# A minibinder against a single-stranded DNA-binding protein

Target, a single-stranded DNA-binding protein from Comamonadaceae: MTKTAKTPAPQAPAPAPAGARKVMPMPYINRKQIAGYVGQDPEYRVMTNGDAVVSLTVATVYSYRDAAQQWQDITEWHPVAFYRKQAENARALLRKGSGVYIEGRMHTRTWVADDKQERRRTELLVEKFFPISLEAGGAGQTDVHQGQDSQEDGGGNGGSVSMAGFDTPES

Starting binder, 74 residues: MDYKKMNEMIIEKIGVVSQYVDIKEEKGPKAGKKELREKIREFHRENRELLKEYNVVVGAKLTKHGPIIVITFN

In silico complex, binder last:
């Protein structure tokens, strides 16, 4: 693993230059979405400023057929960081092997290690996540799945619409 | 089986759940539920054939820590 750039230690902000003009803002976009499996149990820690942090990886797989007509799989490991409330939620909901959907932005942490070398780590900084649970249906021994409607919300349910487990408080 | 279409449908459902959480947090549960009702109807209308073809249910379980997407295969 090779790091090609070094960043000096942070400096005090400079005063605005005399005569500086306004700069039109760039419409920056920094978004990433993944869905996959958690690679290890969440690593929980508390930073010096008191913020909770959870770190973990998510594995995603891309399958394609190569020029020789053979199926190939590419597994990508995504470092992911959860902060504050999201960290507490991730700690409560995720473990090794959990399915998860995550969206957020790429973020690079930089610090100076004890050896005075600058260290960098690029992670997906979580803005939203939802665990994904894959479950077998409880149809029992019946072989009749023909004509079974998997749609559980009803347009005929008065003034409300519901889906299985969605927007319904748990008891 | 064409898993690409199923994955796109699941991503769409995740988007519906995400919008619900955003609107509920920003504007309260009444506004969130109104927007969600309209999006759920559209989701089911657009995906009726795929939900039947794959014999799956895509739902969400609400917890105190947030929603969980639940995909049930029959």

The site centred on a target strand running from K128 into the loop at G137. The binder's second strand paired with it through backbone hydrogen bonds, while its first helix lay over the target's Y101 and F130. A binder loop reached the target helix bearing N89, A92 and L93, and the binder's second helix met the target's C-terminal tail.

All structures and effects described here were computed, and none was measured. Each candidate was made from the best design so far and compared with it.

## The loop and the paired strand

Carrying H65→Y/I68→V, the binder was predicted to bind the target about as before. In the binder's loop, H65 had hydrogen-bonded to the target's N89 and packed against N89, A92 and L93, whereas tyrosine kept only the packing on A92 and L93. On the strand, valine rested on the target's P131 as isoleucine had. The bonds to N89 therefore seemed dispensable in this combination. The starting design stayed in place.

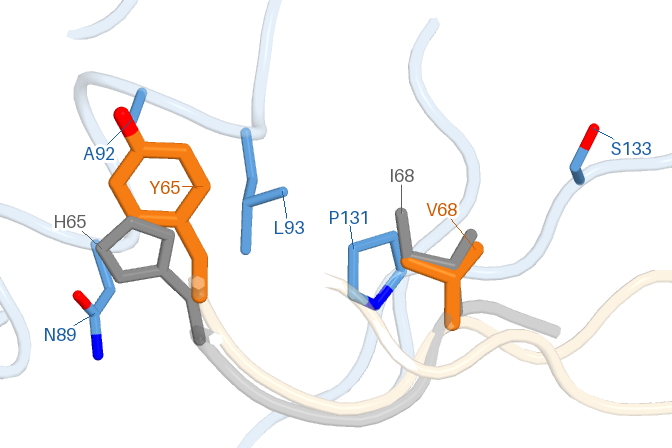
H65→Y/I68→V near the target's N89, A92, L93 and P131, with old side chains gray, new ones orange and target residues blue. The close-ups each come from a single predicted structure, whose polar contacts are dashed; a bond that most other predictions lack is treated as absent in the text.

In predicted binding, the V21→A/D22→E/R37→P/N55→Q variant was severely impaired. No reliable bound arrangement emerged, and it was dropped. The binder's V21 had packed on the target's F130, D22 had formed a salt bridge with K128, and R37 had lain against V161, while N55 had no stable partner. Proline may have disrupted the second helix, and alanine offered less surface to F130, but neither effect was isolated.

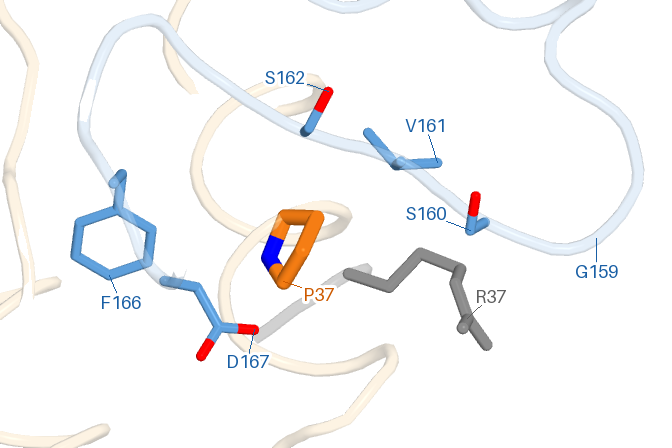
R37→P, laid onto the earlier design's pose, near the target's V161, S162 and F166.

With L62→P/I69→Y/I71→P/F73→I, the binder was expected to bind far less tightly. It too could not be placed with confidence and was discarded. The binder's L62 had only grazed the target's tail, but I69, I71 and F73 had supplied the strand pairing and packed along the target's F130, I132 and L134. Proline lacks an amide hydrogen, so at 71 it plausibly broke that pairing, although the other substitutions may have contributed.

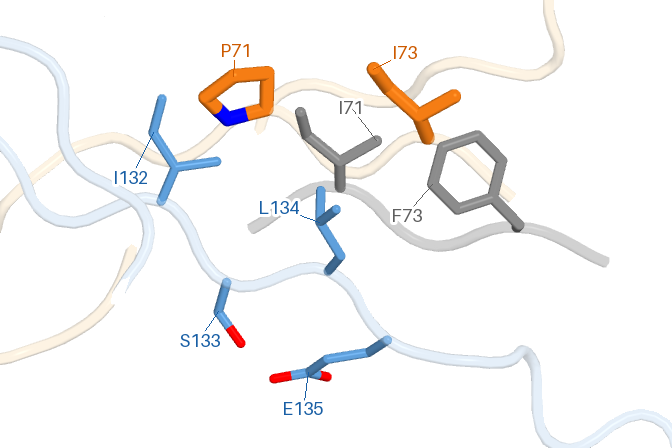
I71→P/F73→I, laid onto the earlier design's pose, beside the target's I132, S133, L134 and E135.

Predicted binding after N55→T was reduced, and the substitution was not kept. Neither residue at this binder loop position held a steady target contact. The binder shifted and its H65 lost contact with the target's A92, so any effect was probably indirect.

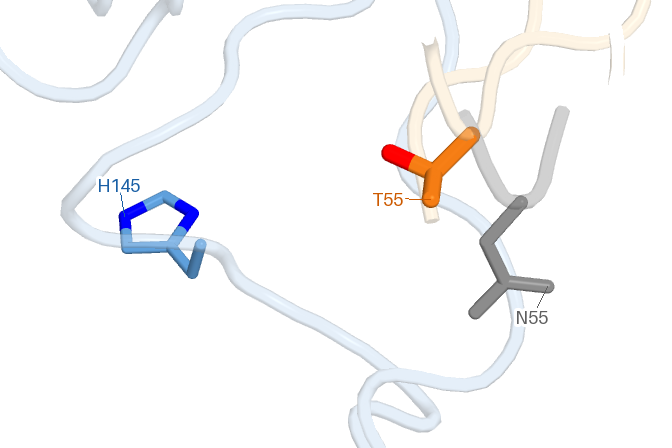
N55→T with the target's H145.

## The helices and the first strand

Following V16→I/V17→L/V57→N/H65→Y, the binder was predicted to bind more tightly, and this became the best design so far. In its first helix, position 16 still had no steady partner, while leucine replaced valine against the target's F130. On its first strand, position 57 went from brushing the target's A164 to brushing Q141. Y65 again packed on A92 and L93 without histidine's hydrogen bonds. The longer leucine may have fitted the F130 ring better, but the pose moved and no single substitution could be credited.

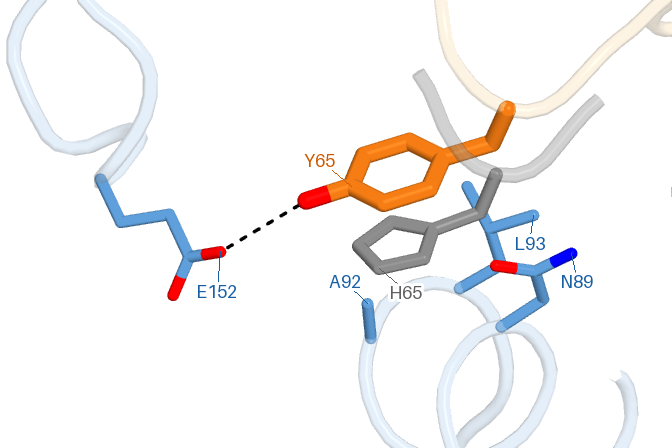
H65→Y, with the old binder laid onto the new pose, near the target's N89, A92 and L93.

Given Y54→L, the binder was expected to bind no differently, so tyrosine stayed. This position in the second helix had no lasting target contact with either side chain. The binder's S18 gained a backbone hydrogen bond to the target's K128, with no evident benefit.

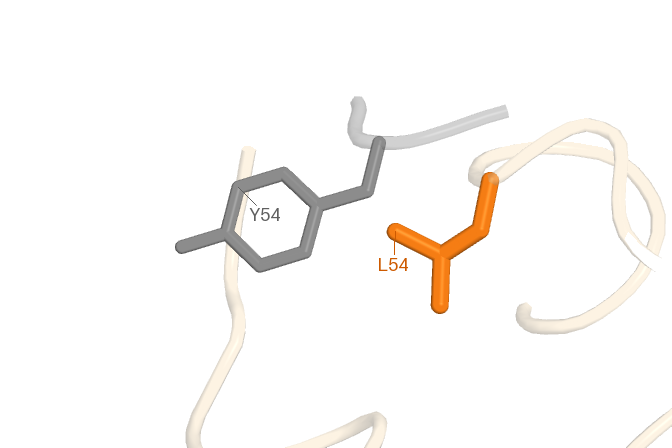
Y54→L, with no target residue close enough to be drawn.

Bearing E38→K/I40→L, the binder engaged the target less readily in the prediction, and the pair was set aside. Neither of these second-helix positions had a steady contact in the best design so far. K38 gained none, while L40 packed on the target's F166 and D167. Added packing on the tail thus did not guarantee a gain, and the contacts left the decline unexplained.

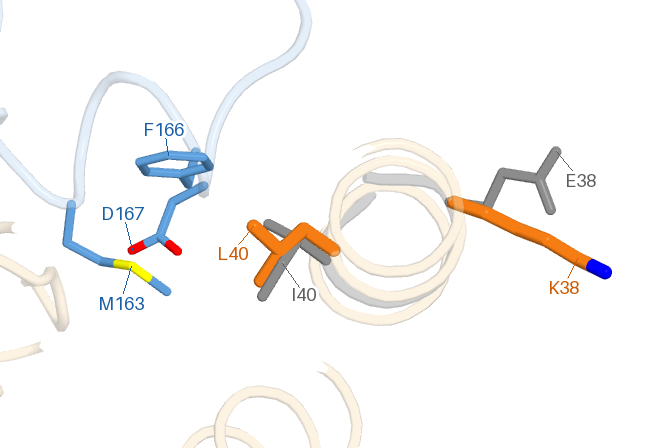
E38→K/I40→L with the target's M163, F166 and D167.

As for modelled binding, the I11→L variant was improved, and it was carried forward. Isoleucine in the binder's first helix had made no steady contact, whereas leucine lightly touched the target's Q33 and Y101. Leucine branches farther from the backbone and generally suits helices better, which may have helped seat this one. The new contacts alone were too faint to be a firm explanation.

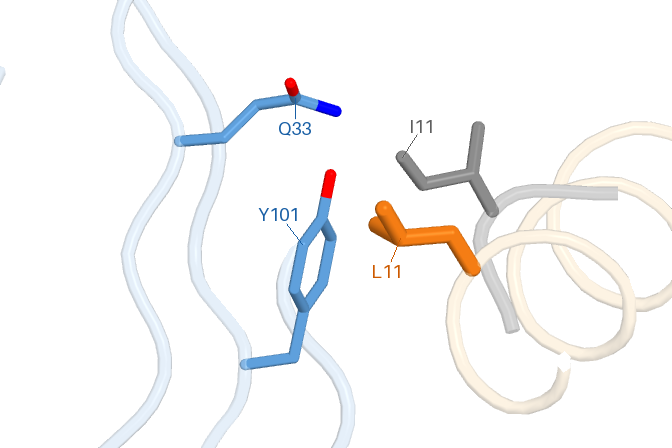
I11→L beside the target's Q33 and Y101.

With A60→K, the binder was predicted to bind just as tightly, and alanine was retained. On the binder's first strand, alanine had skimmed the target's D143 and V144, while lysine formed a salt bridge with E152. An exposed charge pair may barely repay the cost of shedding water and ordering flexible side chains.

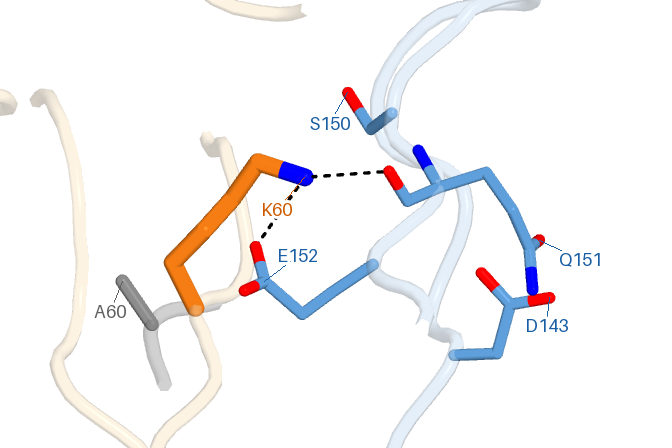
A60→K near the target's D143, Q151 and E152.

Computed binding after L17→F/E26→A/A60→K/Y65→D was weakened, so none of these was adopted. The binder's L17 had packed on the target's F130, but phenylalanine found no steady partner. Y65 had by then been resting on the target's N89, A92 and L93, and aspartate retained only L93. Position 26 remained out of contact, and K60 now lay against the target's F166.

Elsewhere, the binder's L11 packed on the target's Y101 and S18 gained hydrogen bonds to E103 and K128, but F73 lost its packing on L134. The loss of hydrophobic contact plausibly outweighed those gains.

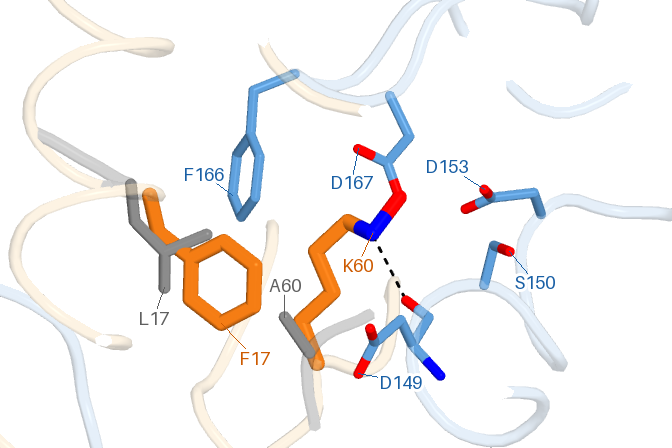
L17→F/A60→K, with the old binder laid onto the new pose, with the target's D149, D153 and F166.

## The end of the paired strand and the face around F130

Following F73→L, the binder was expected to bind less tightly, and phenylalanine stayed. Leucine preserved the backbone hydrogen bonds to the target's E135 and G137 but no longer packed on L134. The binder's S18 also slipped off the target's F130. Because this substitution came alone, it suggested that strand pairing was not enough here, and that the larger ring was useful for reaching L134.

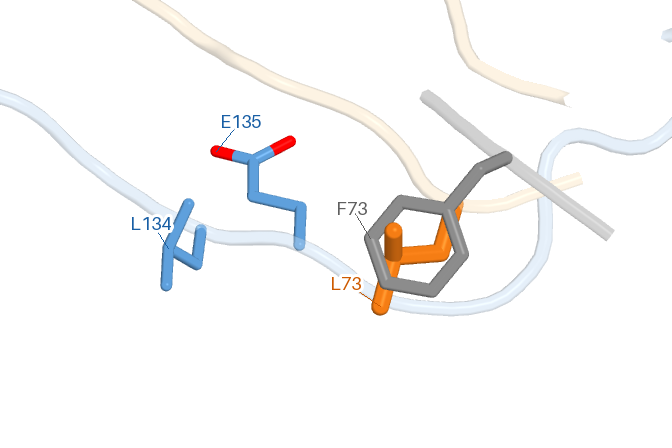
F73→L beside the target's L134 and E135.

Given I14→T/N74→F, the binder was predicted to bind better, and it became the best design so far. I14 had packed on the target's Y101 and F130, while the smaller threonine kept only Y101. At the binder's C-terminus, asparagine had grazed the target's G137 and G138, and phenylalanine packed on G137, where the lack of a side chain leaves backbone accessible to a flat ring.

The binder's S18 left the target's F130 and gained a hydrogen bond to E103, and V21 added packing on K128. Either a reseated helix or the terminal ring could have accounted for the gain.

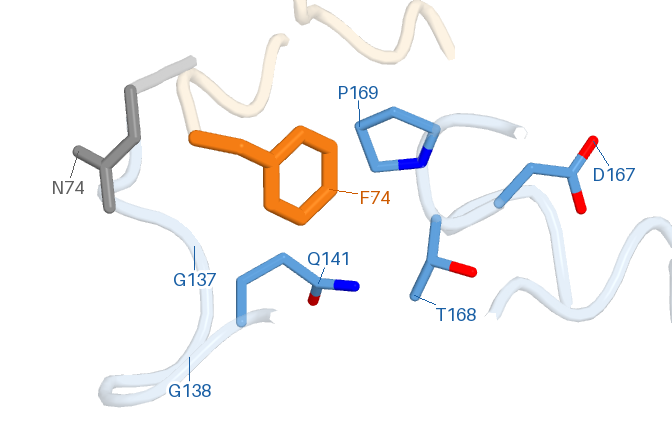
N74→F, with the old binder laid onto the new pose, near the target's G137, G138 and Q141.

Carrying K52→V/L62→F, the binder was modelled as binding far less readily, and the candidate was rejected. Position 52 in the second helix touched nothing steadily before or after. On the first strand, L62 had packed on the target's V161, whereas phenylalanine only brushed E152.

The binder's K61 gained a salt bridge with the target's E135, but the first helix lost T14's contact with Y101, S18's hydrogen bond to K128 and V21's packing on F130. The substitutions seemed to have unseated that helix from a distance, though their shares could not be separated.

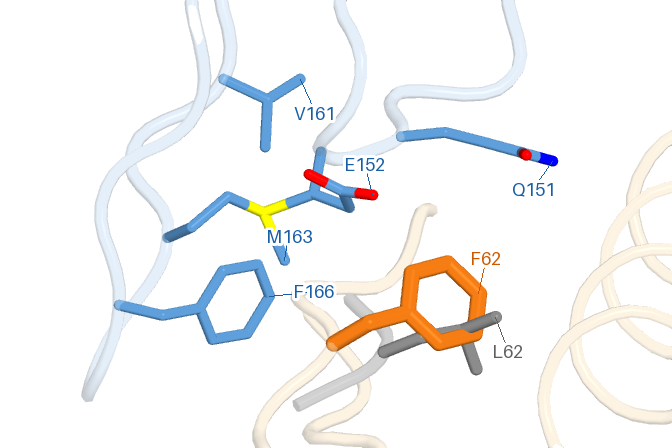
L62→F near the target's E152, V161 and M163.

In terms of predicted binding, the K33→A variant was unchanged, and lysine was left in place. Alanine removed a salt bridge between the binder's second helix and the target's D153 and made no steady contact of its own. As at binder position 60, a charge pair with the tail appeared to count for little.

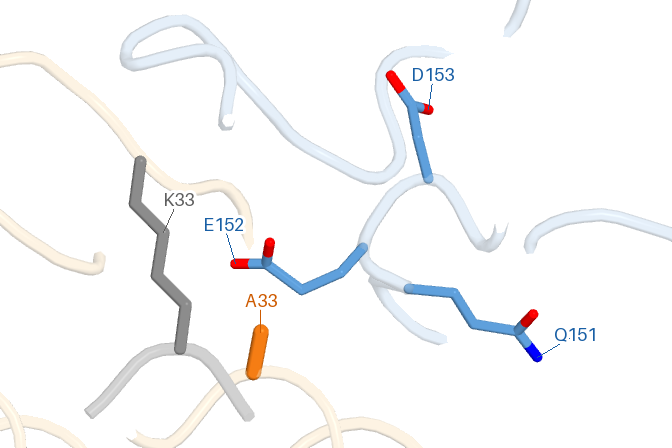
K33→A near the target's Q151, E152 and D153.

With T14→F/I69→L, the binder was expected to bind about as tightly, and the pair was not taken up. Phenylalanine extended position 14's packing from the target's Y101 to F130 and I132. Leucine at 69 kept the backbone bonds to the target's P131 and S133 but lost isoleucine's packing on F130 and I132. The helix may simply have taken over the surface that the strand gave up.

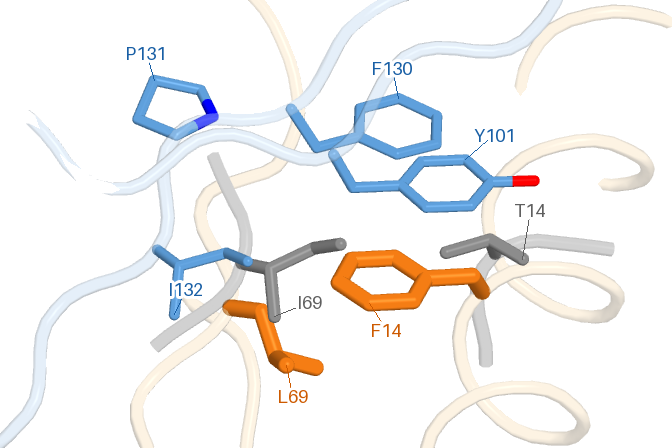
T14→F/I69→L around the target's Y101, F130, P131 and I132.

Predicted binding after S18→W/H44→R was greatly reduced, and neither substitution was kept. The binder's S18 had hydrogen-bonded to the target's E103 and K128, whereas tryptophan only packed on K128 and F130. Position 44 had no steady contact either way.

The binder's L11 and T14 gained packing on the target's Y101 and F130, respectively. However, V21 lost both K128 and F130, and D22 lost its salt bridge to K128. The bulky indole probably pushed this end of the helix away, although it was never tried alone.

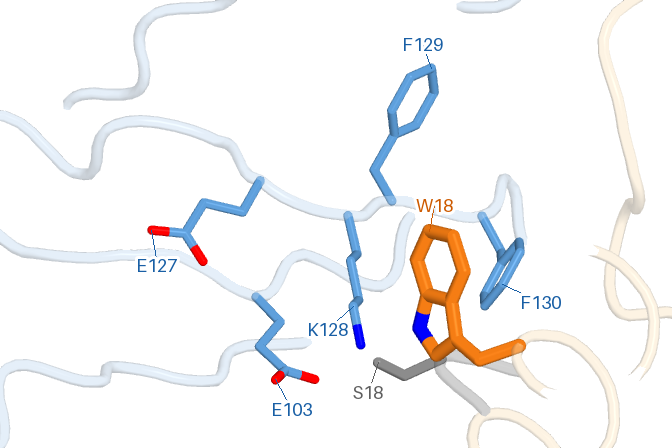
S18→W near the target's E103, K128 and F130.

## The interface as a whole

The best design overall carried I11→L/I14→T/V16→I/V17→L/V57→N/H65→Y/N74→F. It was predicted to bind far better than the starting binder, through a confidently modelled interface.

Its sequence: MDYKKMNEMILEKTGILSQYVDIKEEKGPKAGKKELREKIREFHRENRELLKEYNVNVGAKLTKYGPIIVITFF

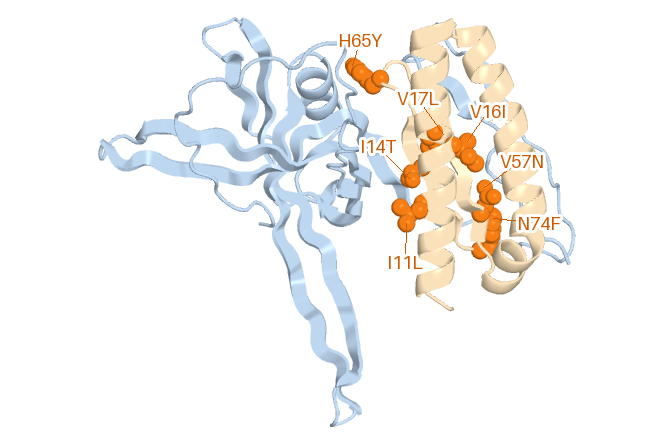
The whole final complex, with the target pale blue, the binder pale orange and side chains that differ from the start as orange spheres.

The predictions favored a binder strand paired with the target from P131 to G137, with I69 and I71 covering the target's F130, I132 and L134. Phenylalanine was preferred to leucine at binder position 73, and a further ring at 74 accompanied a gain.

On the first helix, they favored leucine at 11 and medium aliphatic side chains at 17 and 21 against the target's F130. A small hydrogen-bonding residue at 18 and aspartate at 22 suited the target's E103 and K128. Binder position 14 accepted small or large side chains against the target's Y101, depending on the accompanying substitutions, and tyrosine at 65 served to cover the target's A92 and L93.

Salt bridges to the target's tail made little predicted difference. The predictions disfavored threonine at binder position 55 and, with the caveat that these came in combinations, prolines within the binder's helices or strands, large aromatics at 17, 18 or 62, and aspartate at 65.